# Nanobody design against a Sulfolobaceae selenoprotein

The target was a selenoprotein from Sulfolobaceae, possibly a single domain of it.

Target sequence: MHSVKIVYCRPCGYLDRAINLARDILAYFENVEVTLEQGKNGIFDVYLNGELIFSRYQEKRFPEHEEILKQIGKKVIIS

Starting nanobody, numbered sequentially along the chain: QVQLQESGGGLVQAGGSLRLSCAASGNTGSIYSMGWYRQAPGKEREFVAGIIQDIISYADSVKGRFTISRDNAKNTVYLQMNSLKPEDTAVYYCAARLRGSPPAYWGQGTQVTVSS

All structures and binding effects here were predicted by scoring computer models of the interface, and none was measured.

## Trial 1: R97K and R99H

The CDR3 replacements R97K and R99H were together predicted to be beneficial, and the variant became the working design. R97 had formed a salt bridge with target E30 and packed against target I78 and S79. K97 gave up the bridge, stayed against I78 and hydrogen-bonded to the S79 backbone. R99 had only grazed E30, whereas H99 packed against it and formed a hydrogen bond. The compact histidine ring may suit that carboxylate, although neither replacement was tested alone.

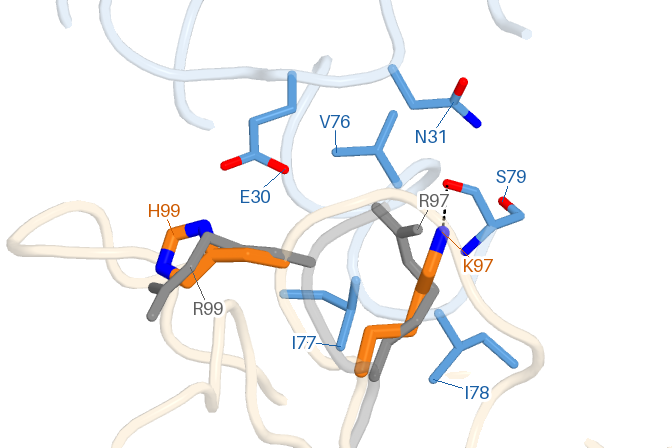
R97K and R99H near target E30, I78 and S79, with old side chains gray, new ones orange and target residues blue. Throughout, dashed lines are the polar contacts of just the one model drawn; some don't hold up in repeat predictions, and the text doesn't count them.

## Trial 2: I56K and P103V

With I56K in CDR2 and P103V in CDR3, the design was superior by the score, and both were carried forward. Position 56 only brushed target K70 before and after, and position 103 had no lasting target contact. Elsewhere, binder S57 gained packing on target G73, and binder K97 on target I77. Any benefit was probably indirect, perhaps a small shift in the loops.

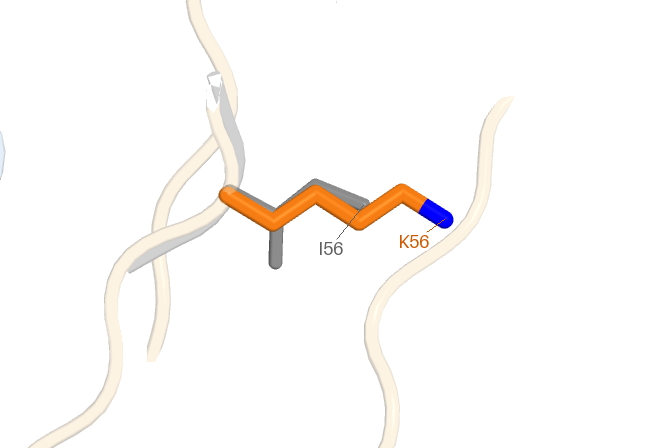
I56K, with no target residue close enough to be drawn.

## Trial 3: G50N and K56R

G50N and K56R, both in CDR2, were predicted to be strongly deleterious. G50 had lain just within reach of target I77, and K56 of target K70. The variant could not be placed reliably on the target. One possibility is that a side chain at position 50 crowded I77.

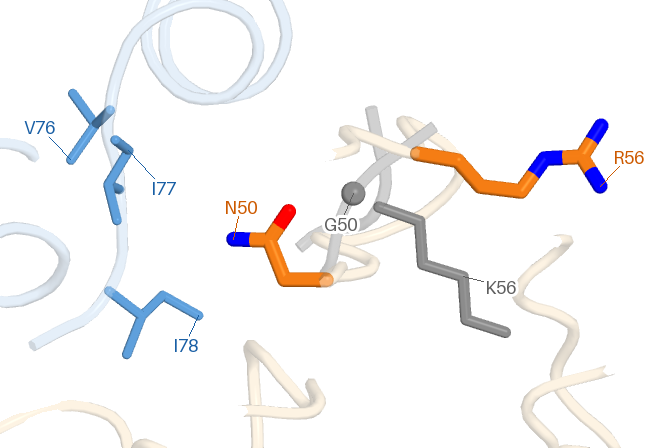
G50N and K56R, with target V76, I77 and I78.

## Trial 4: G29L, S33A and H99R

Combining G29L and S33A in CDR1 with H99R gave a design far inferior by the score. Position 29 stayed clear of the target. A33 still packed on target I77 but lacked serine's hydrogen bond to its backbone, and R99 lost histidine's hydrogen bond and packing with target E30. Binder A95 gained contact with target I78, while binder K97 left I77. The weakened E30 contact was a plausible cause, but was not isolated.

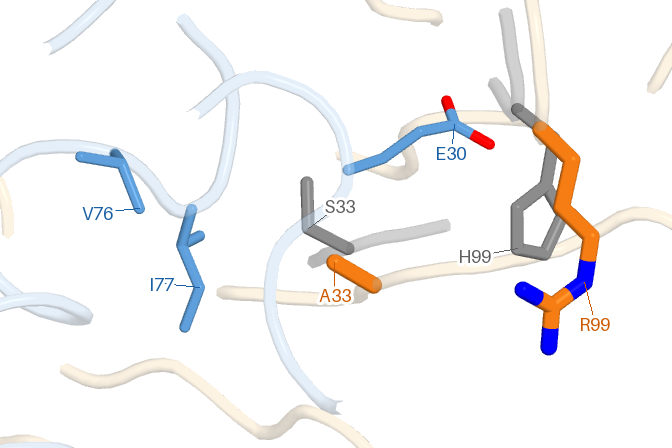
S33A and H99R, with target E30, V76 and I77.

## Trial 5: Y32W, Q53F and G100F

Y32W, Q53F and G100F, one in each CDR, were predicted to be highly deleterious. Y32 had packed on target E30 and bonded to its backbone, Q53 had rested on target Y28, and the G100 backbone had bonded to E30. No dependable binding geometry emerged, suggesting that three larger aromatics were too much for this region.

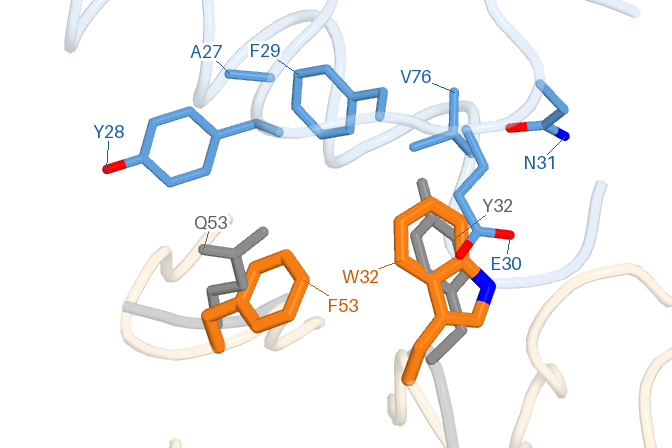
Y32W and Q53F laid onto the earlier design's pose, beside target A27 through N31.

## Trial 6: I52K, I55L and S57E

The CDR2 set I52K, I55L and S57E was much inferior by the score. I52 had packed on target F29 and I77, and I55 on target Y28, L69 and K70. S57 had bonded to the K70 backbone while lying against target G73 and K74. The model found no convincing complex. Burying charges in these close contacts could have been costly, even with lysines near the new glutamate.

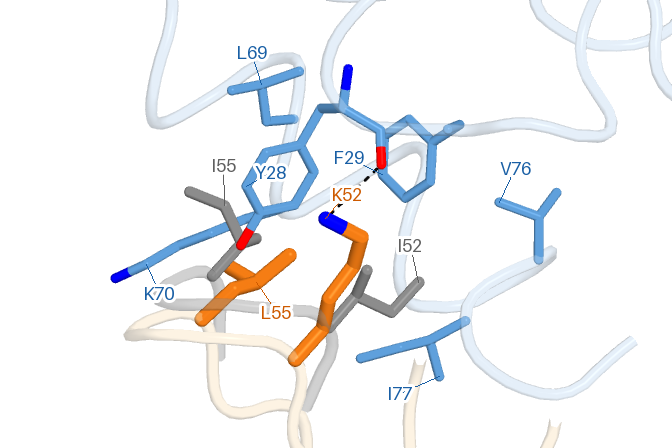
I55L and I52K, with target Y28, F29, L69, K70 and I77.

## Trial 7: S33R, I51L and S57K

A large deleterious effect was predicted for S33R, I51L and S57K. Both serines had bonded to target backbone, S33 at I77 and S57 at K70, while I51 had scarcely reached I77. The variant's placement was uncertain. Long cationic side chains probably fitted poorly where small hydroxyls had approached the main chain.

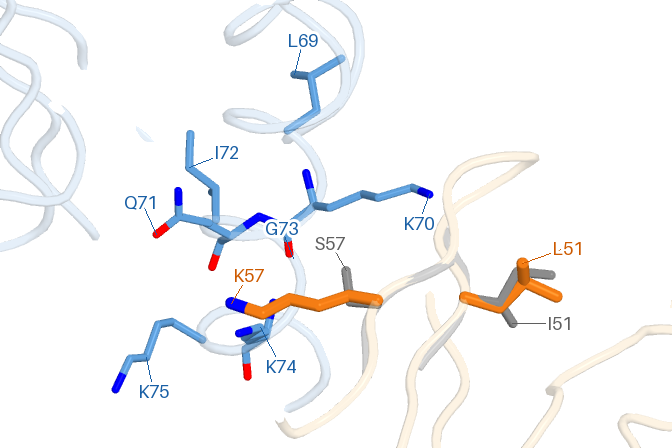
S57K and I51L laid onto the earlier design's pose, with target L69 through K75.

## Trial 8: I52V and S57T

I52V with S57T proved far inferior by the score. V52, one carbon shorter, kept target F29 but lost target I77. T57 preserved serine's contacts and added packing on target K70. Binder Y32 and Q53 also gained hydrogen bonds to the backbone of target Y28 and A27, respectively. These contacts did not explain so large a drop.

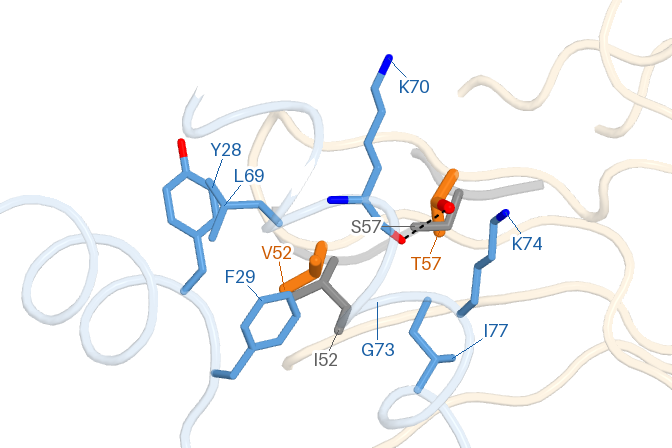
S57T and I52V, with target F29, K70, G73, K74 and I77.

## Trial 9: I52V and S57K

Pairing I52V with S57K was predicted to be severely deleterious. No trustworthy pose remained to show the fate of the contacts from I52 to target F29 and I77, or from S57 to the target helix. Since the same valine had allowed a pose alongside T57, lysine was the likelier disruption, perhaps through its length or repulsion from target K70 and K74.

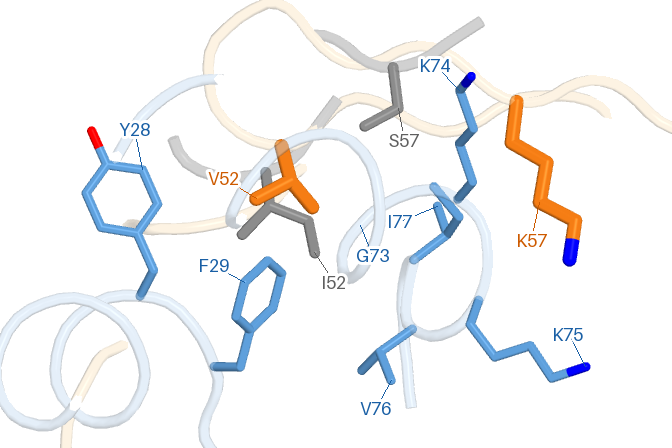
I52V and S57K, with target F29, G73, K74 and I77.

## Trial 10: G50W, K97L and H99Y

The score placed G50W, K97L and H99Y far below the working design. G50 had skirted target I77, K97 had lain along target I77 to S79, and H99 had bonded to target E30. The complex could not be modelled with confidence. Tryptophan may have lacked room, and leucine has no side-chain donor for the S79 backbone.

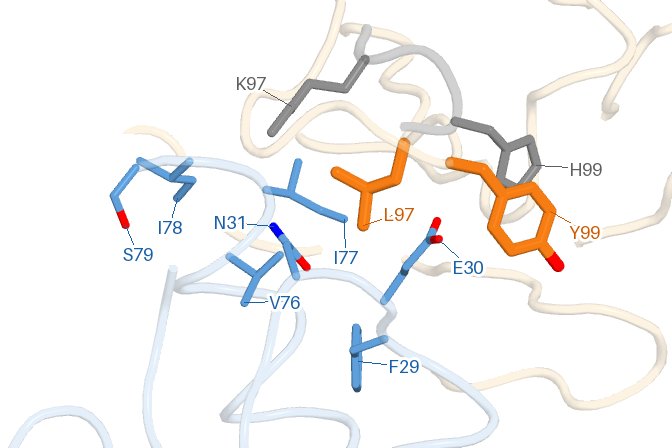
G50W, K97L and H99Y were combined; this view shows K97L and H99Y with target E30, I77, I78 and S79.

## Trial 11: Y32K and S57R

Y32K and S57R were together predicted to be very deleterious, and the resulting pose was unreliable. The pair removed the aromatic ring packed on target E30 and the hydroxyl beside the target K70 backbone. Any attraction between lysine and E30 apparently failed to compensate.

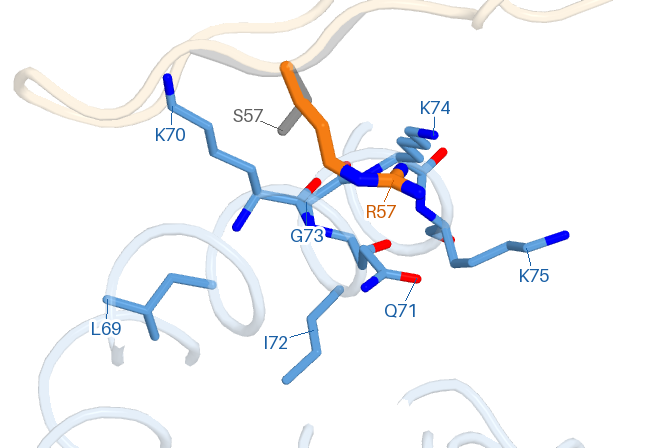
S57R laid onto the earlier design's pose, with target K70, G73 and K74.

## Trial 12: S33Y and G50M

The variant carrying S33Y and G50M was greatly inferior by the score. Both original residues were small and faced target I77, S33 bonding to its backbone and G50 making marginal contact. With no credible pose after enlargement, the result suggested that I77 needed this space.

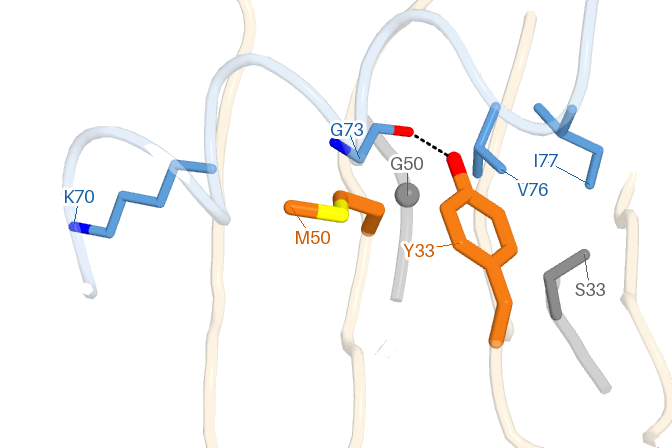
S33Y and G50M, with target G73, V76 and I77.

## Trial 13: S57D and Y58F

For S57D and Y58F in CDR2, the prediction was strongly deleterious, with no well-defined complex. Y58 had only brushed target K74, so the loss of S57 was the more obvious suspect. Aspartate complements nearby lysines in charge, but ordinarily cannot donate a hydrogen bond to a backbone carbonyl such as that of target K70.

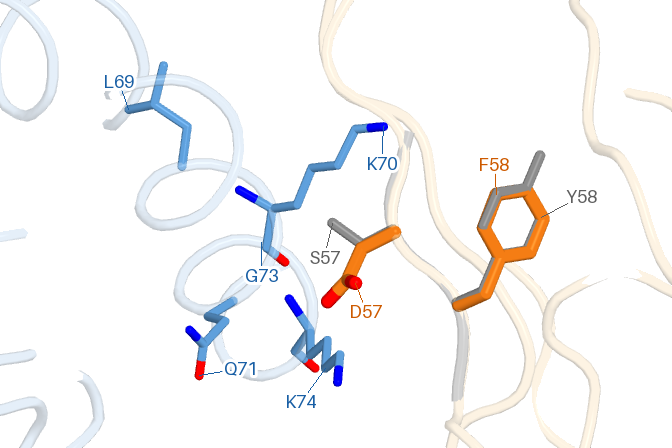
S57D and Y58F laid onto the earlier design's pose, with target K70, G73 and K74.

## Trial 14: I55V, Y58D and H99N

I55V, Y58D and H99N left the design far inferior by the score. V55 retained the packing on target Y28, L69 and K70, and position 58 went from slight contact with target K74 to bonding it through the binder backbone. However, N99 hardly reached target E30, binder D54 lost its hydrogen bond to Y28, and binder K97 left target I77. As in trial 4, replacing H99 coincided with weaker E30 contact.

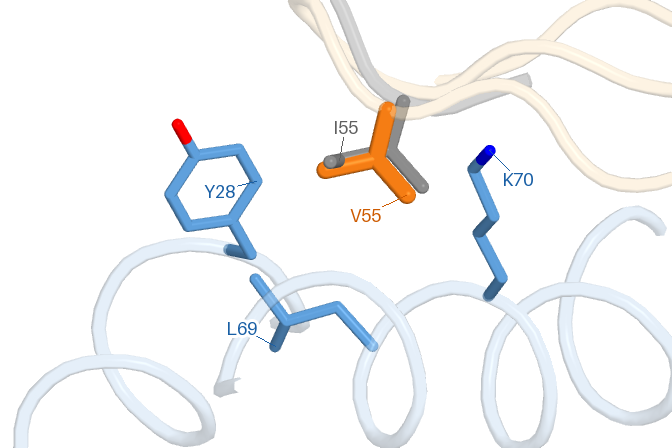
I55V, with target Y28, L69 and K70.

## Trial 15: S33A, I52V and K97R

S33A, I52V and K97R were jointly predicted to be beneficial, giving a new working design. A33 lost the hydrogen bond to target I77 and only skimmed it and V76, while V52 kept target F29 but released I77. R97 held I77 and the S79 backbone bond but no longer packed on target I78 or S79.

Binder Y32 gained packing and a hydrogen bond with target N31, and binder S57 gained packing on target K70. Binder F47 lost I77, and binder A104 lost I78. Smaller side chains may have let the interface settle differently. S33A and I52V had each appeared in much poorer variants, so their value may depend on context.

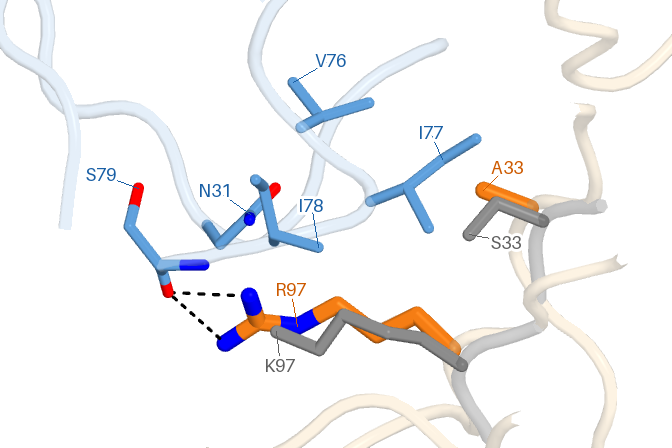
K97R and S33A, with target N31, I77, I78 and S79.

## Trial 16: S57T and G100I

Against this working design, S57T with G100I was markedly inferior by the score. T57 kept serine's contacts with target K70, G73 and K74, and the I100 backbone still bonded to target E30. Binder Y37 and A104, however, both lost packing on target I77. The branched side chains may have shifted the fit.

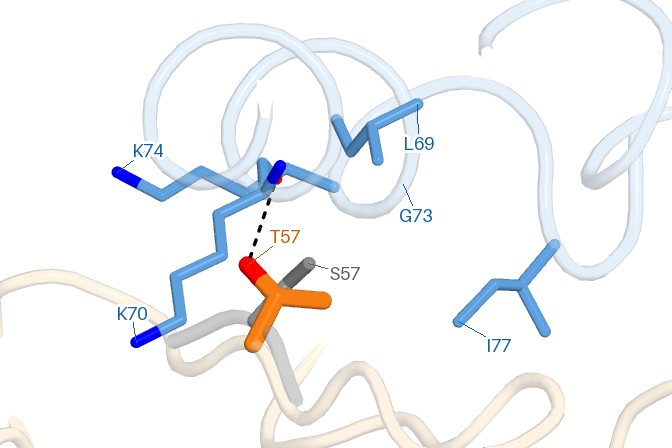
S57T, with target K70, G73, K74 and I77.

## Trial 17: Y32R, G35F and R97F

Y32R, G35F and R97F were predicted to be heavily deleterious. Y32 had spanned target F29, E30 and N31, G35 had bordered target I77, and R97 had packed on I77 and bonded to the target S79 backbone. No reliable pose was found, plausibly because two anchors were altered while bulk was added beside I77.

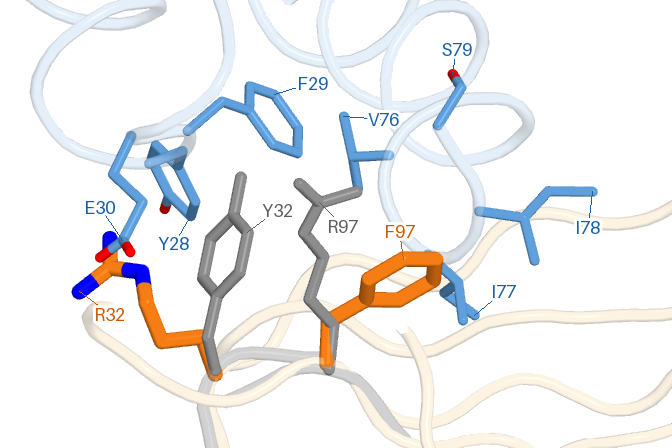
Y32R and R97F laid onto the earlier design's pose, with target F29, E30, I77 and S79.

## What the predictions favor

The best design came from trial 15. It had a confidently modelled interface and was far superior to the start by the score, carrying S33A, I52V, I56K, R99H and P103V, with position 97 back to arginine.

Final sequence: QVQLQESGGGLVQAGGSLRLSCAASGNTGSIYAMGWYRQAPGKEREFVAGIVQDIKSYADSVKGRFTISRDNAKNTVYLQMNSLKPEDTAVYYCAARLHGSPVAYWGQGTQVTVSS

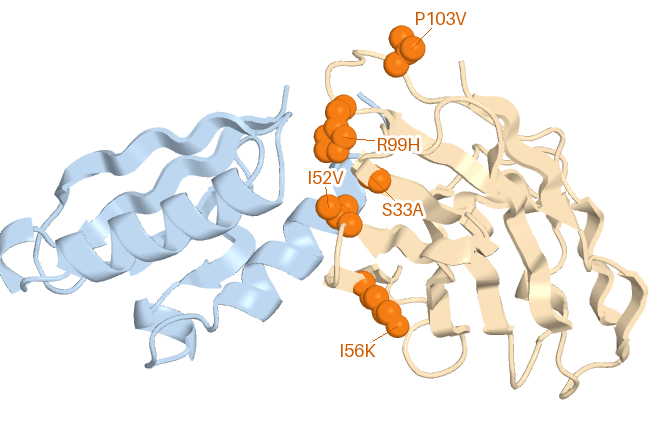
The final complex, with the target pale blue, the binder pale orange and side chains that differ from the start as orange spheres.

At the target's F29 to N31 loop, the predictions favored an aromatic that also hydrogen-bonds, binder Y32, with H99 and the G100 backbone engaging E30. Medium aliphatic side chains at binder 52 and 55 covered target F29, Y28, L69 and K70, while binder Q53 and D54 supplied hydrogen bonds to target A27 and Y28.

Along the target helix from K70 to K74, the favored residue was a small hydrogen-bond donor, binder S57. Every variant that replaced it, even with threonine, scored far worse. Binder framework residues F47 and D60 met target K74 through packing and a salt bridge.

At the target's tail, I77 and I78 were covered by binder Y37, A104 and W106, with lysine or arginine at binder 97 reaching the S79 backbone. The predictions argued against bulk at binder 33, 35 and 50, new charges at 32, 52 and 57, and hydrophobic replacements at 97 and 100. Because replacements always came in groups, these preferences remain inferences.